The binder covers a mostly helical surface of a bacterial DNA-binding protein, where arginines and acidic side chains lie among hydrophobic ones, next to a loop bearing serine and threonine.

Target sequence: MVSTAFADVLESVREAGTSRFSATNVADALGLQYQDLATLAGVHRNTLRTHPESPRLQAALRELMRVLSAATVVQPDTARAFFMVKNEPIPAFHHKTLLQLVQEGRTDDAIDYLESISAGFTG

Starting binder, an 87-residue minibinder: MFEGLSASDRFLAEQQSAEFDDFLEEQRRRGPGTLDEYEARFAAEILPDASPSERRIMRLFLRYLRQRYGVDAASAKRIIAEFRASQ

The two are predicted to dock like this:
């Protein structure tokens, strides 16, 4: 289930008329510096402008947007969800953030965590 | 018909559907692409960096399309709409 507020963000960060994500629009939506996004994706900063269709870049953007989508189920306020993904350390992952997990290729760990807490588990 | 997908799996299914729509649009001047051609594109461009979840959802999507395979653009568009509605 994708929230209506997140659906608007998702469409705002796509390249017009395509399924591709605009790296600069994603960085702007998250409040990330373009260099930080490039580092997360494992590409040179120049790639964001010169090769926006790069498969490596697009894979990283898909993984990041997937985590953001799951985060908005837990925290429906998209600004607070994005802040959480970017900044909140998670004790179970040695105080890494969800963003750091994505950078390390551990996106499924991030999703499992978000789904465990979004299921309404109180125990 | 598919069982309900988690929010994360639904995101992947919808994104995969959008990417397939782009592929069909790209191929419209050359005639409809085949599912084998799309799978080859996925293997070359997406699979090297794809997560296990992306790979699983791609296999489900391709299986769904092959079960309902129609070779023209209108049939493919209808099948994609049915896939999205079944999520």
């Amino acid at each position: 289930m994708v929230s209506t507020a997140f659906a608007d963000v998702l469409e705002s960060v796509r390249e017009a008329g395509t399924s591709r994500f605009s790296a600069t629009n994603v960085a702007d939506a998250l409040g990330l510096q373009y260099q930080d996004l490039a580092t997360l994706a494992g590409v040179h900063r120049n790639t964001l402008r010169t090769h926006p269709e790069s498969p490596r870049l697009q894979a990283a953007l898909r993984e990041l947007m997937r985590v953001l989508s799951a985060a908005t189920v837990v925290q429906p306020d998209t600004a607070r969800a994005f802040f959480m993904v970017k900044n909140e350390p998670i004790p179970a992952f040695h105080h890494k953030t969800l963003l750091q997990l994505v950078q390390e290729g551990r996106t499924d760990d991030a999703i499992d965590y978000l789904e465990s807490i979004s299921a309404g588990f109180t125990g | 018909m598919f069982e309900g997908l988690s929010a994360s799996d639904r995101f992947l299914a919808e994104q995969q559907s959008a990417e397939f729509d782009d592929f069909l649009e790209e191929q419209r001047r050359r005639g409809p692409g085949t599912l084998d051609e799309y799978e080859a594109r996925f293997a070359a461009e997406i699979l090297p960096d794809a997560s296990p979840s992306e790979r699983r959802i791609m296999r489900l999507f391709l299986r769904y399309l092959r079960q309902r395979y129609g070779v023209d653009a209108a049939s493919a568009k209808r099948i994609i709409a049915e896939f999205r509605a079944s999520q």

Every structure and outcome here is computed, with nothing measured. Each step is compared with the reference, the best design so far.

## Step 1: Ala18Glu

Up, down or flat: where does Ala18Glu take binding?

Prediction: Flat. Ala18, in the binder's first helix, only grazes target Arg14 and Ser19. Glutamate forms a salt bridge with that arginine, but the attraction may merely repay the cost of drawing both charges out of water. Alanine stays.

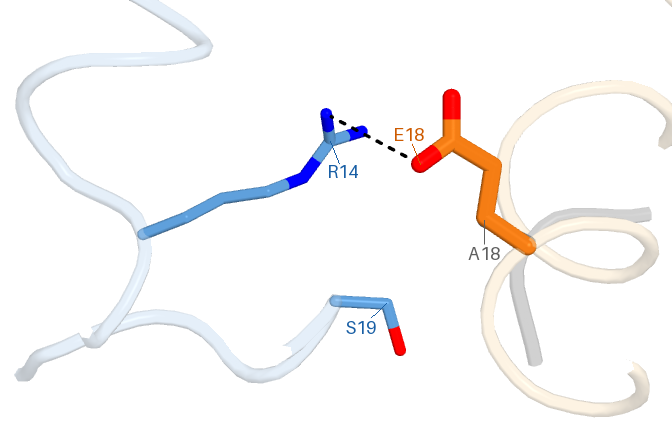
Ala18Glu beside target Arg14 and Ser19, with the old side chain gray, the new one orange and target residues blue. In every panel, a dashed line is a polar contact in that particular model; the discussion ignores those that don't recur across predictions.

## Step 2: Ser53Ala

Does Ser53Ala sacrifice binding strength?

Prediction: No, strength improves greatly, and this variant becomes the reference. Ser53, in the binder's third helix, hydrogen-bonds to target Asp108, whereas alanine just brushes target Arg66. Elsewhere, binder Glu14 gains a salt bridge to target Arg14, and binder Asp22 stops resting against target Thr18. Releasing the hydrogen bond may let the binder settle better, though the contacts hardly explain so large a gain.

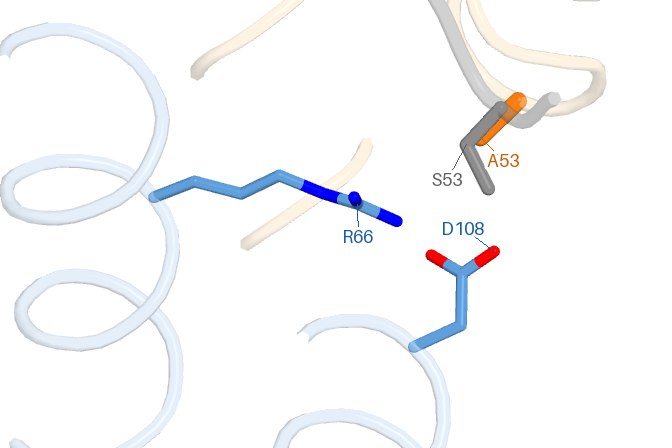
Ser53Ala with target Arg66 and Asp108.

## Step 3: Asp22Asn

What happens to the interaction with Asp22Asn?

Prediction: It loosens sharply. Asp22, in the binder's first helix, hydrogen-bonds to the backbone and side chain of target Ser19. With asparagine, the binder cannot be placed reliably. The two residues are similar in size, which suggests that this loop prefers a charged carboxylate, with both oxygens able to accept hydrogen bonds.

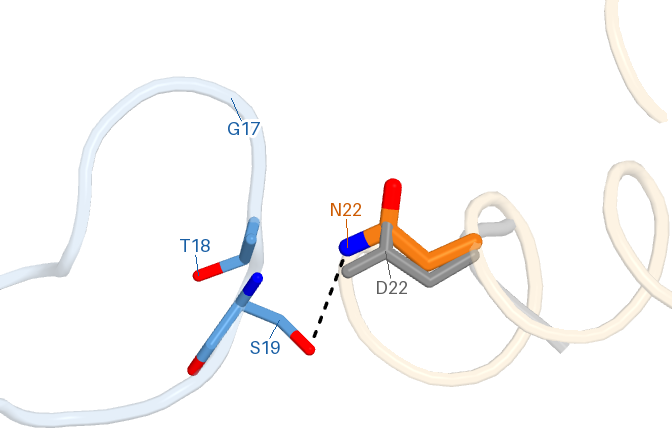
Asp22Asn near target Gly17, Thr18 and Ser19.

## Step 4: Arg84Met

Does Arg84Met strengthen the binder's hold?

Prediction: No, binding gets weaker. Arg84, in the binder's fourth helix, sits near the similarly charged target Arg14. Methionine removes that repulsion and makes no lasting contact. Binder Ser8 and Asp22 gain some packing, but binder Glu14 loses its salt bridge to target Arg14, which may contribute to the decline.

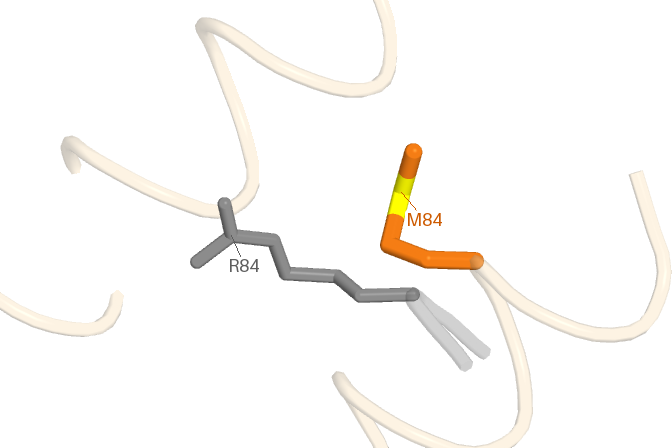
Arg84Met, with the old binder overlaid on the new pose and no target residue near enough to draw.

## Step 5: Ser6Val and Ser8Thr

What do Ser6Val and Ser8Thr together do to binding?

Prediction: They weaken it severely, leaving no dependable pose. In the reference, binder Ser6, in a loop, and Ser8, in the first helix, both hydrogen-bond to target Glu115, and Ser8 also lies against target Ile111. Valine removes a hydroxyl, while threonine keeps one but adds a methyl branch. Either mutation could be responsible.

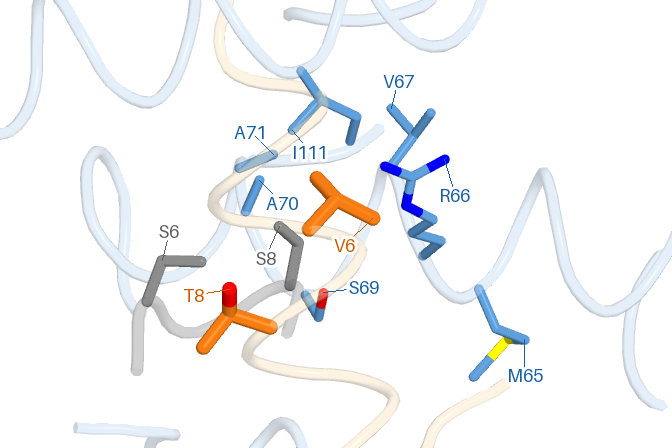
Ser6Val and Ser8Thr overlaid on the reference pose, near target Arg66, Ser69 and Ile111.

## Step 6: Ser8Tyr

Is Ser8Tyr harmful or helpful?

Prediction: Very harmful, apparently. The binder's small serine fits against target Ile111 while bonding to target Glu115, but the tyrosine variant finds no convincing placement. Its ring probably needs more room than this site offers.

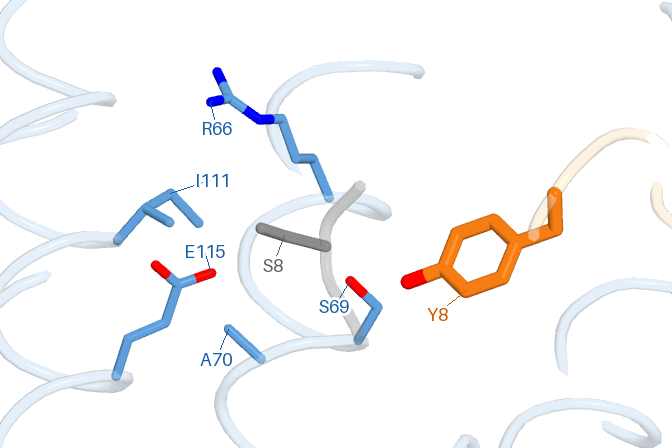
Ser8Tyr overlaid on the reference pose, among target Arg66, Ile111 and Glu115.

## Step 7: Glu14Asp and Glu54Ser

Does binding go up, go down or stay flat with Glu14Asp and Glu54Ser?

Prediction: Up, by a wide margin, and both mutations enter the reference. Glu54, in the binder's third helix, forms a salt bridge with target Arg62 but lies near the negative target Glu63. Serine hydrogen-bonds to the arginine without that repulsion, a plausible source of the gain, although neither mutation is tested alone.

In the binder's first helix, the shorter Asp14 gives up the salt bridge to target Arg14. Binder Leu12 and Gln16 now rest against target Arg62, binder Ser8 switches its hydrogen bond from target Glu115 to Arg66, and binder Phe11 loses its packing with target Phe6 and Phe21.

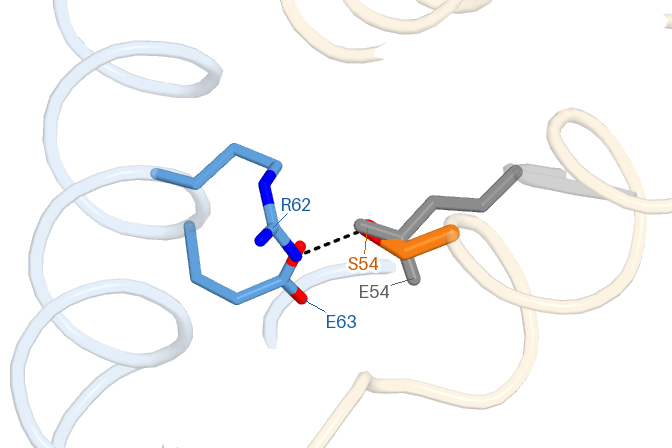
Glu54Ser with target Arg62 and Glu63.

## Step 8: Gln15Met and Glu45Lys

Do Gln15Met and Glu45Lys sacrifice binding strength?

Prediction: Yes, a great deal, and the pose becomes uncertain. Gln15, in the binder's first helix, hydrogen-bonds to target Arg14 and the backbone of Ser19 while nestling against target Phe21 and Arg62. Methionine lacks the amide for those bonds. Glu45, in the binder's second helix, only skims target Pro55, so losing the glutamine seems the likelier cause, though the charge reversal may matter too.

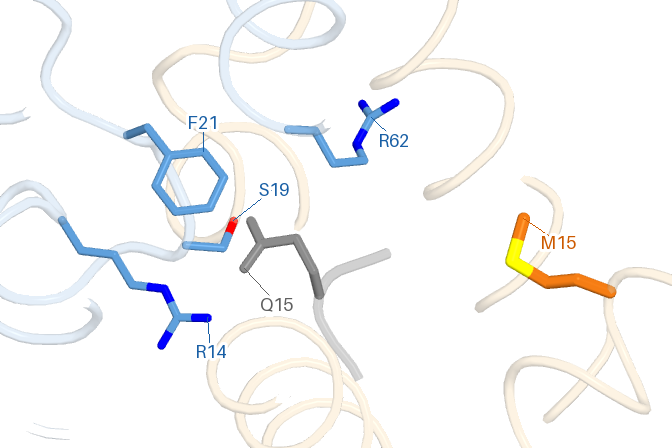
Gln15Met overlaid on the reference pose, with target Arg14, Ser19, Phe21 and Arg62.

## Step 9: Ser51Asn

What does Ser51Asn do to the interaction with the target?

Prediction: It loosens it greatly. Ser51, in a binder loop, both hydrogen-bonds to and fits against target Glu63, and asparagine keeps only the bond. Binder Gln16 and Ser54 lose contacts with target Arg62, and binder Ser8 trades its bond to target Arg66 for one to Glu115. Although binder Phe11 gains packing, the larger residue may nudge the interface out of alignment.

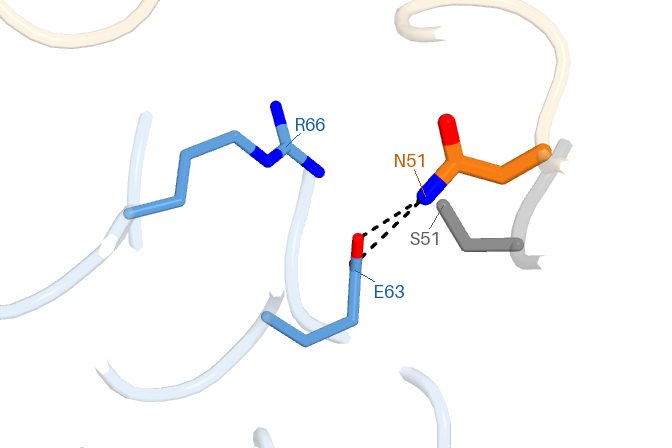
Ser51Asn beside target Glu63 and Arg66.

## Step 10: Ser8Phe

Does Ser8Phe strengthen the hold on the target?

Prediction: No, binding gets much weaker, and no trustworthy pose emerges. Binder Ser8 hydrogen-bonds to target Arg66 and is tucked against it and target Ile111. Phenylalanine cannot make that bond and, like tyrosine, is probably too bulky.

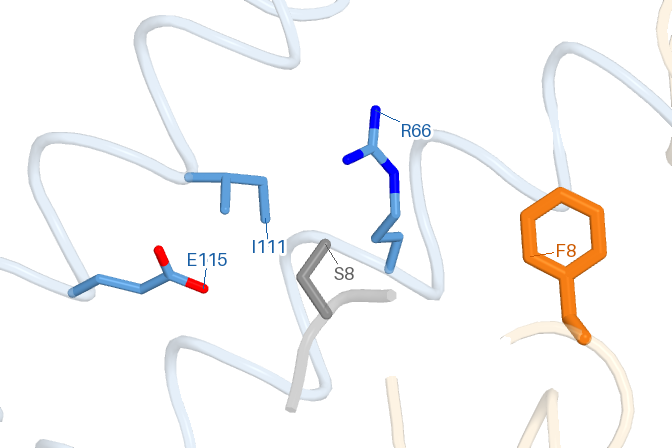
Ser8Phe overlaid on the reference pose, with target Arg66, Ile111 and Glu115.

## Step 11: Ser8Glu

What does Ser8Glu do to binding?

Prediction: It weakens it drastically. Glutamate could in principle replace serine's hydrogen bond to target Arg66 with a salt bridge, yet the binder's position is left unresolved. Size again seems the problem, perhaps compounded by repulsion from target Glu115.

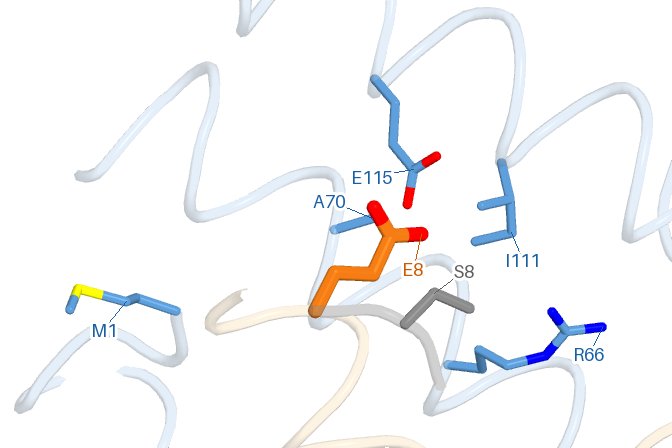
Ser8Glu overlaid on the reference pose, near target Arg66, Ile111 and Glu115.

## Step 12: Tyr69Gly

Is Tyr69Gly harmful or helpful?

Prediction: Helpful, apparently, and the mutation joins the reference. Neither tyrosine nor glycine at this binder loop position touches the target consistently, so the contacts do not explain the gain. Glycine's flexible backbone might ease the loop's turn.

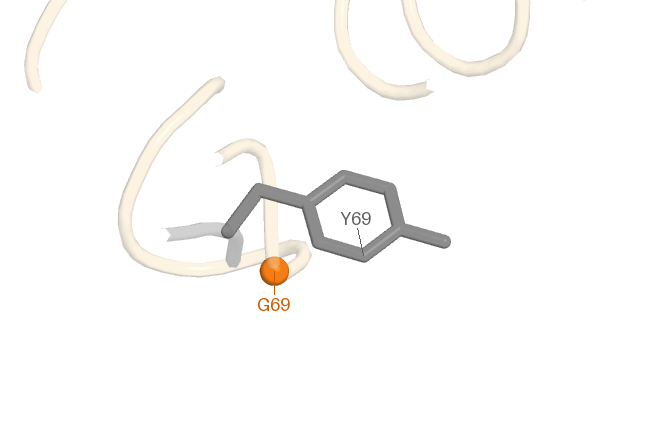
Tyr69Gly, with no target residue close enough to show.

## Step 13: Gln15His and Asp22Pro

Up, down or flat: how do Gln15His and Asp22Pro affect binding?

Prediction: Down, steeply, with no reliable placement. Both original binder residues hydrogen-bond to target Ser19, and the glutamine also bonds to target Arg14. Histidine's rigid ring may miss those partners, while proline has no polar side chain and can distort a helix. This step cannot separate their effects.

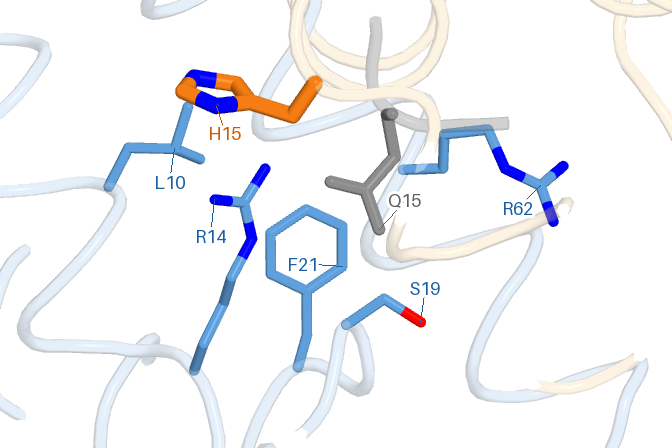
Gln15His overlaid on the reference pose, among target Arg14, Ser19, Phe21 and Arg62.

## Step 14: Glu19Tyr

Does Glu19Tyr sacrifice binding strength?

Prediction: No, strength is roughly preserved, and the reference keeps glutamate. In the binder's first helix, a salt bridge to target Arg62 gives way to tyrosine lying against target Gln58. Hydrogen bonds also change hands: target Arg62 swaps binder Ser54 for Gln16, and target Ser19 swaps binder Gln15 for the backbone of Ala18. These exchanges may cancel out.

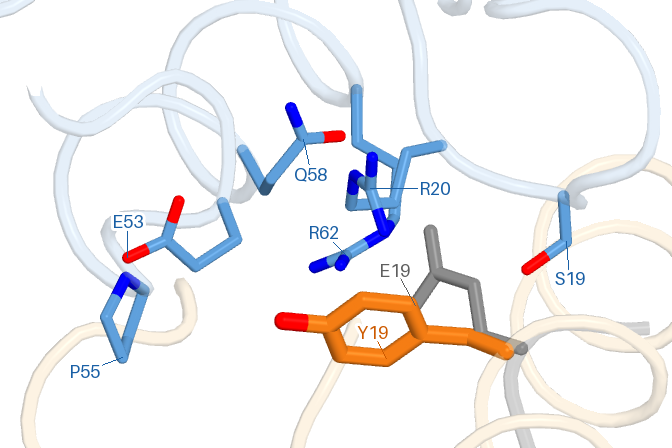
Glu19Tyr with target Ser19, Gln58 and Arg62.

## Step 15: Asp22Pro

What happens to the interaction with Asp22Pro alone?

Prediction: It loosens greatly. Proline loses aspartate's hydrogen bonds to target Ser19 and finds no stable partner. The pose shifts, and binder Ser8, Gln16 and Ile46 lose contacts with target Arg66, Arg62 and Pro55, respectively. As with asparagine, the missing carboxylate is a likely cause, here perhaps joined by helix strain.

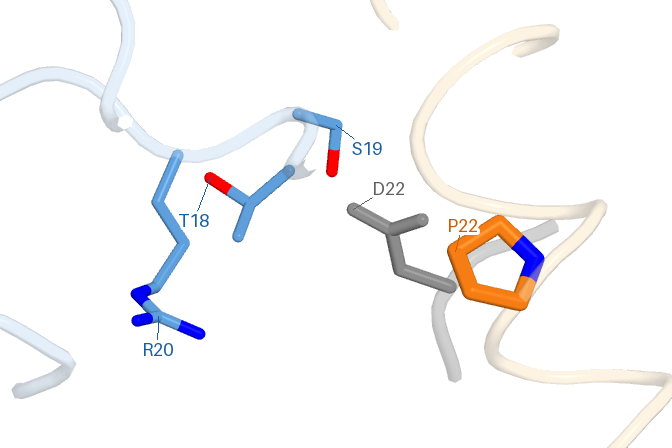
Asp22Pro near target Thr18, Ser19 and Arg20.

## Step 16: Ala18Arg and Ser54Asp

Do Ala18Arg and Ser54Asp strengthen the binder's hold?

Prediction: No, binding gets weaker. Where alanine only grazes target Ser19, arginine leans on target Ser19 and Arg14 and forms a salt bridge with target Glu11, but brings two positive charges together. Aspartate turns serine's hydrogen bond to target Arg62 into a salt bridge, while restoring negative charge near target Glu63. Binder Leu12, Gln16 and Ile46 lose packing as binder Phe11 and Glu19 gain some. Repulsion may outweigh the new bridges, but neither mutation can be singled out.

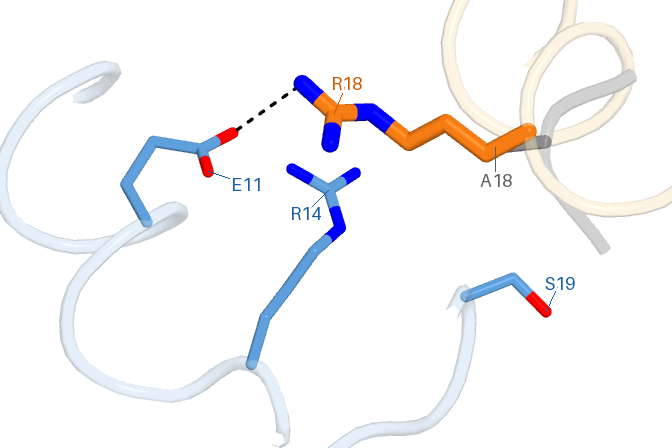
Ala18Arg with target Glu11, Arg14 and Ser19.

## Step 17: Ser6Phe

What does Ser6Phe do to binding?

Prediction: It weakens it severely, leaving the pose in doubt. Binder Ser6 makes only glancing contact with target Glu115 in the reference, so lost contacts explain little. A large hydrophobic ring may crowd this acidic spot or reshape the binder's loop.

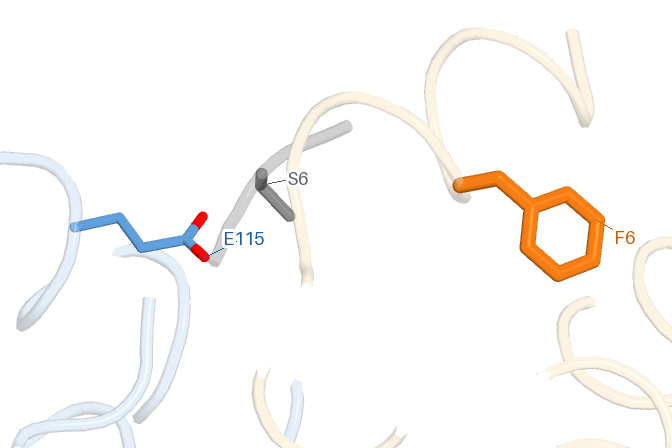
Ser6Phe overlaid on the reference pose, beside target Glu115.

## Which design ranks highest?

The reference from step 12, carrying Glu14Asp, Ser53Ala, Glu54Ser and Tyr69Gly, is predicted to bind far better than the start, and its interface is modelled with confidence.

Final sequence: MFEGLSASDRFLADQQSAEFDDFLEEQRRRGPGTLDEYEARFAAEILPDASPASRRIMRLFLRYLRQRGGVDAASAKRIIAEFRASQ

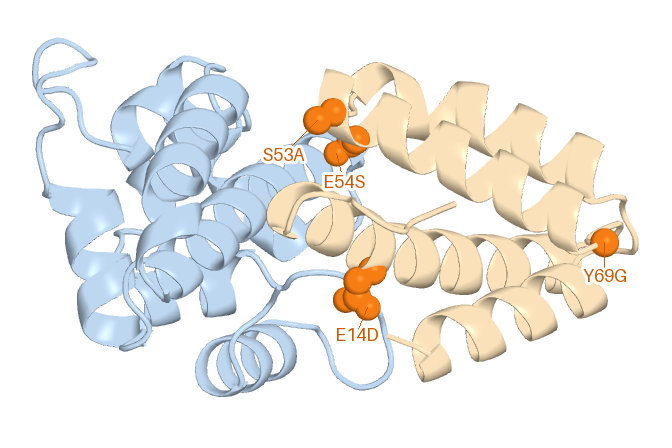
The final complex, with the target pale blue, the binder pale orange and side chains that differ from the start as orange spheres.

## What does this target want from a binder?

The predictions favor a first helix that combines close packing with well-placed hydrogen bonds. Binder Phe11 supplies a hydrophobic ring against target Leu10, Met65, Arg66 and Ser69, while binder Leu12 lies along target Arg62 and Arg66, though neither is varied here. Around them, the favored binder residues are a small serine at 8, a carboxylate at 22 for target Ser19, and probably a glutamine amide at 15, which is changed only in pairs.

Beyond that helix, the predictions favor small, neutral binder residues: serine at 51 for target Glu63, alanine at 53, serine at 6, glycine at 69 and, on paired evidence, serine at 54 for target Arg62. They argue against extra bulk at 6, 8 and 51, against asparagine or proline at 22, and tentatively against negative charge near target Glu63. A salt bridge alone is a poor guide, since adding one at binder position 18 or removing one at 19 can leave predicted binding about the same.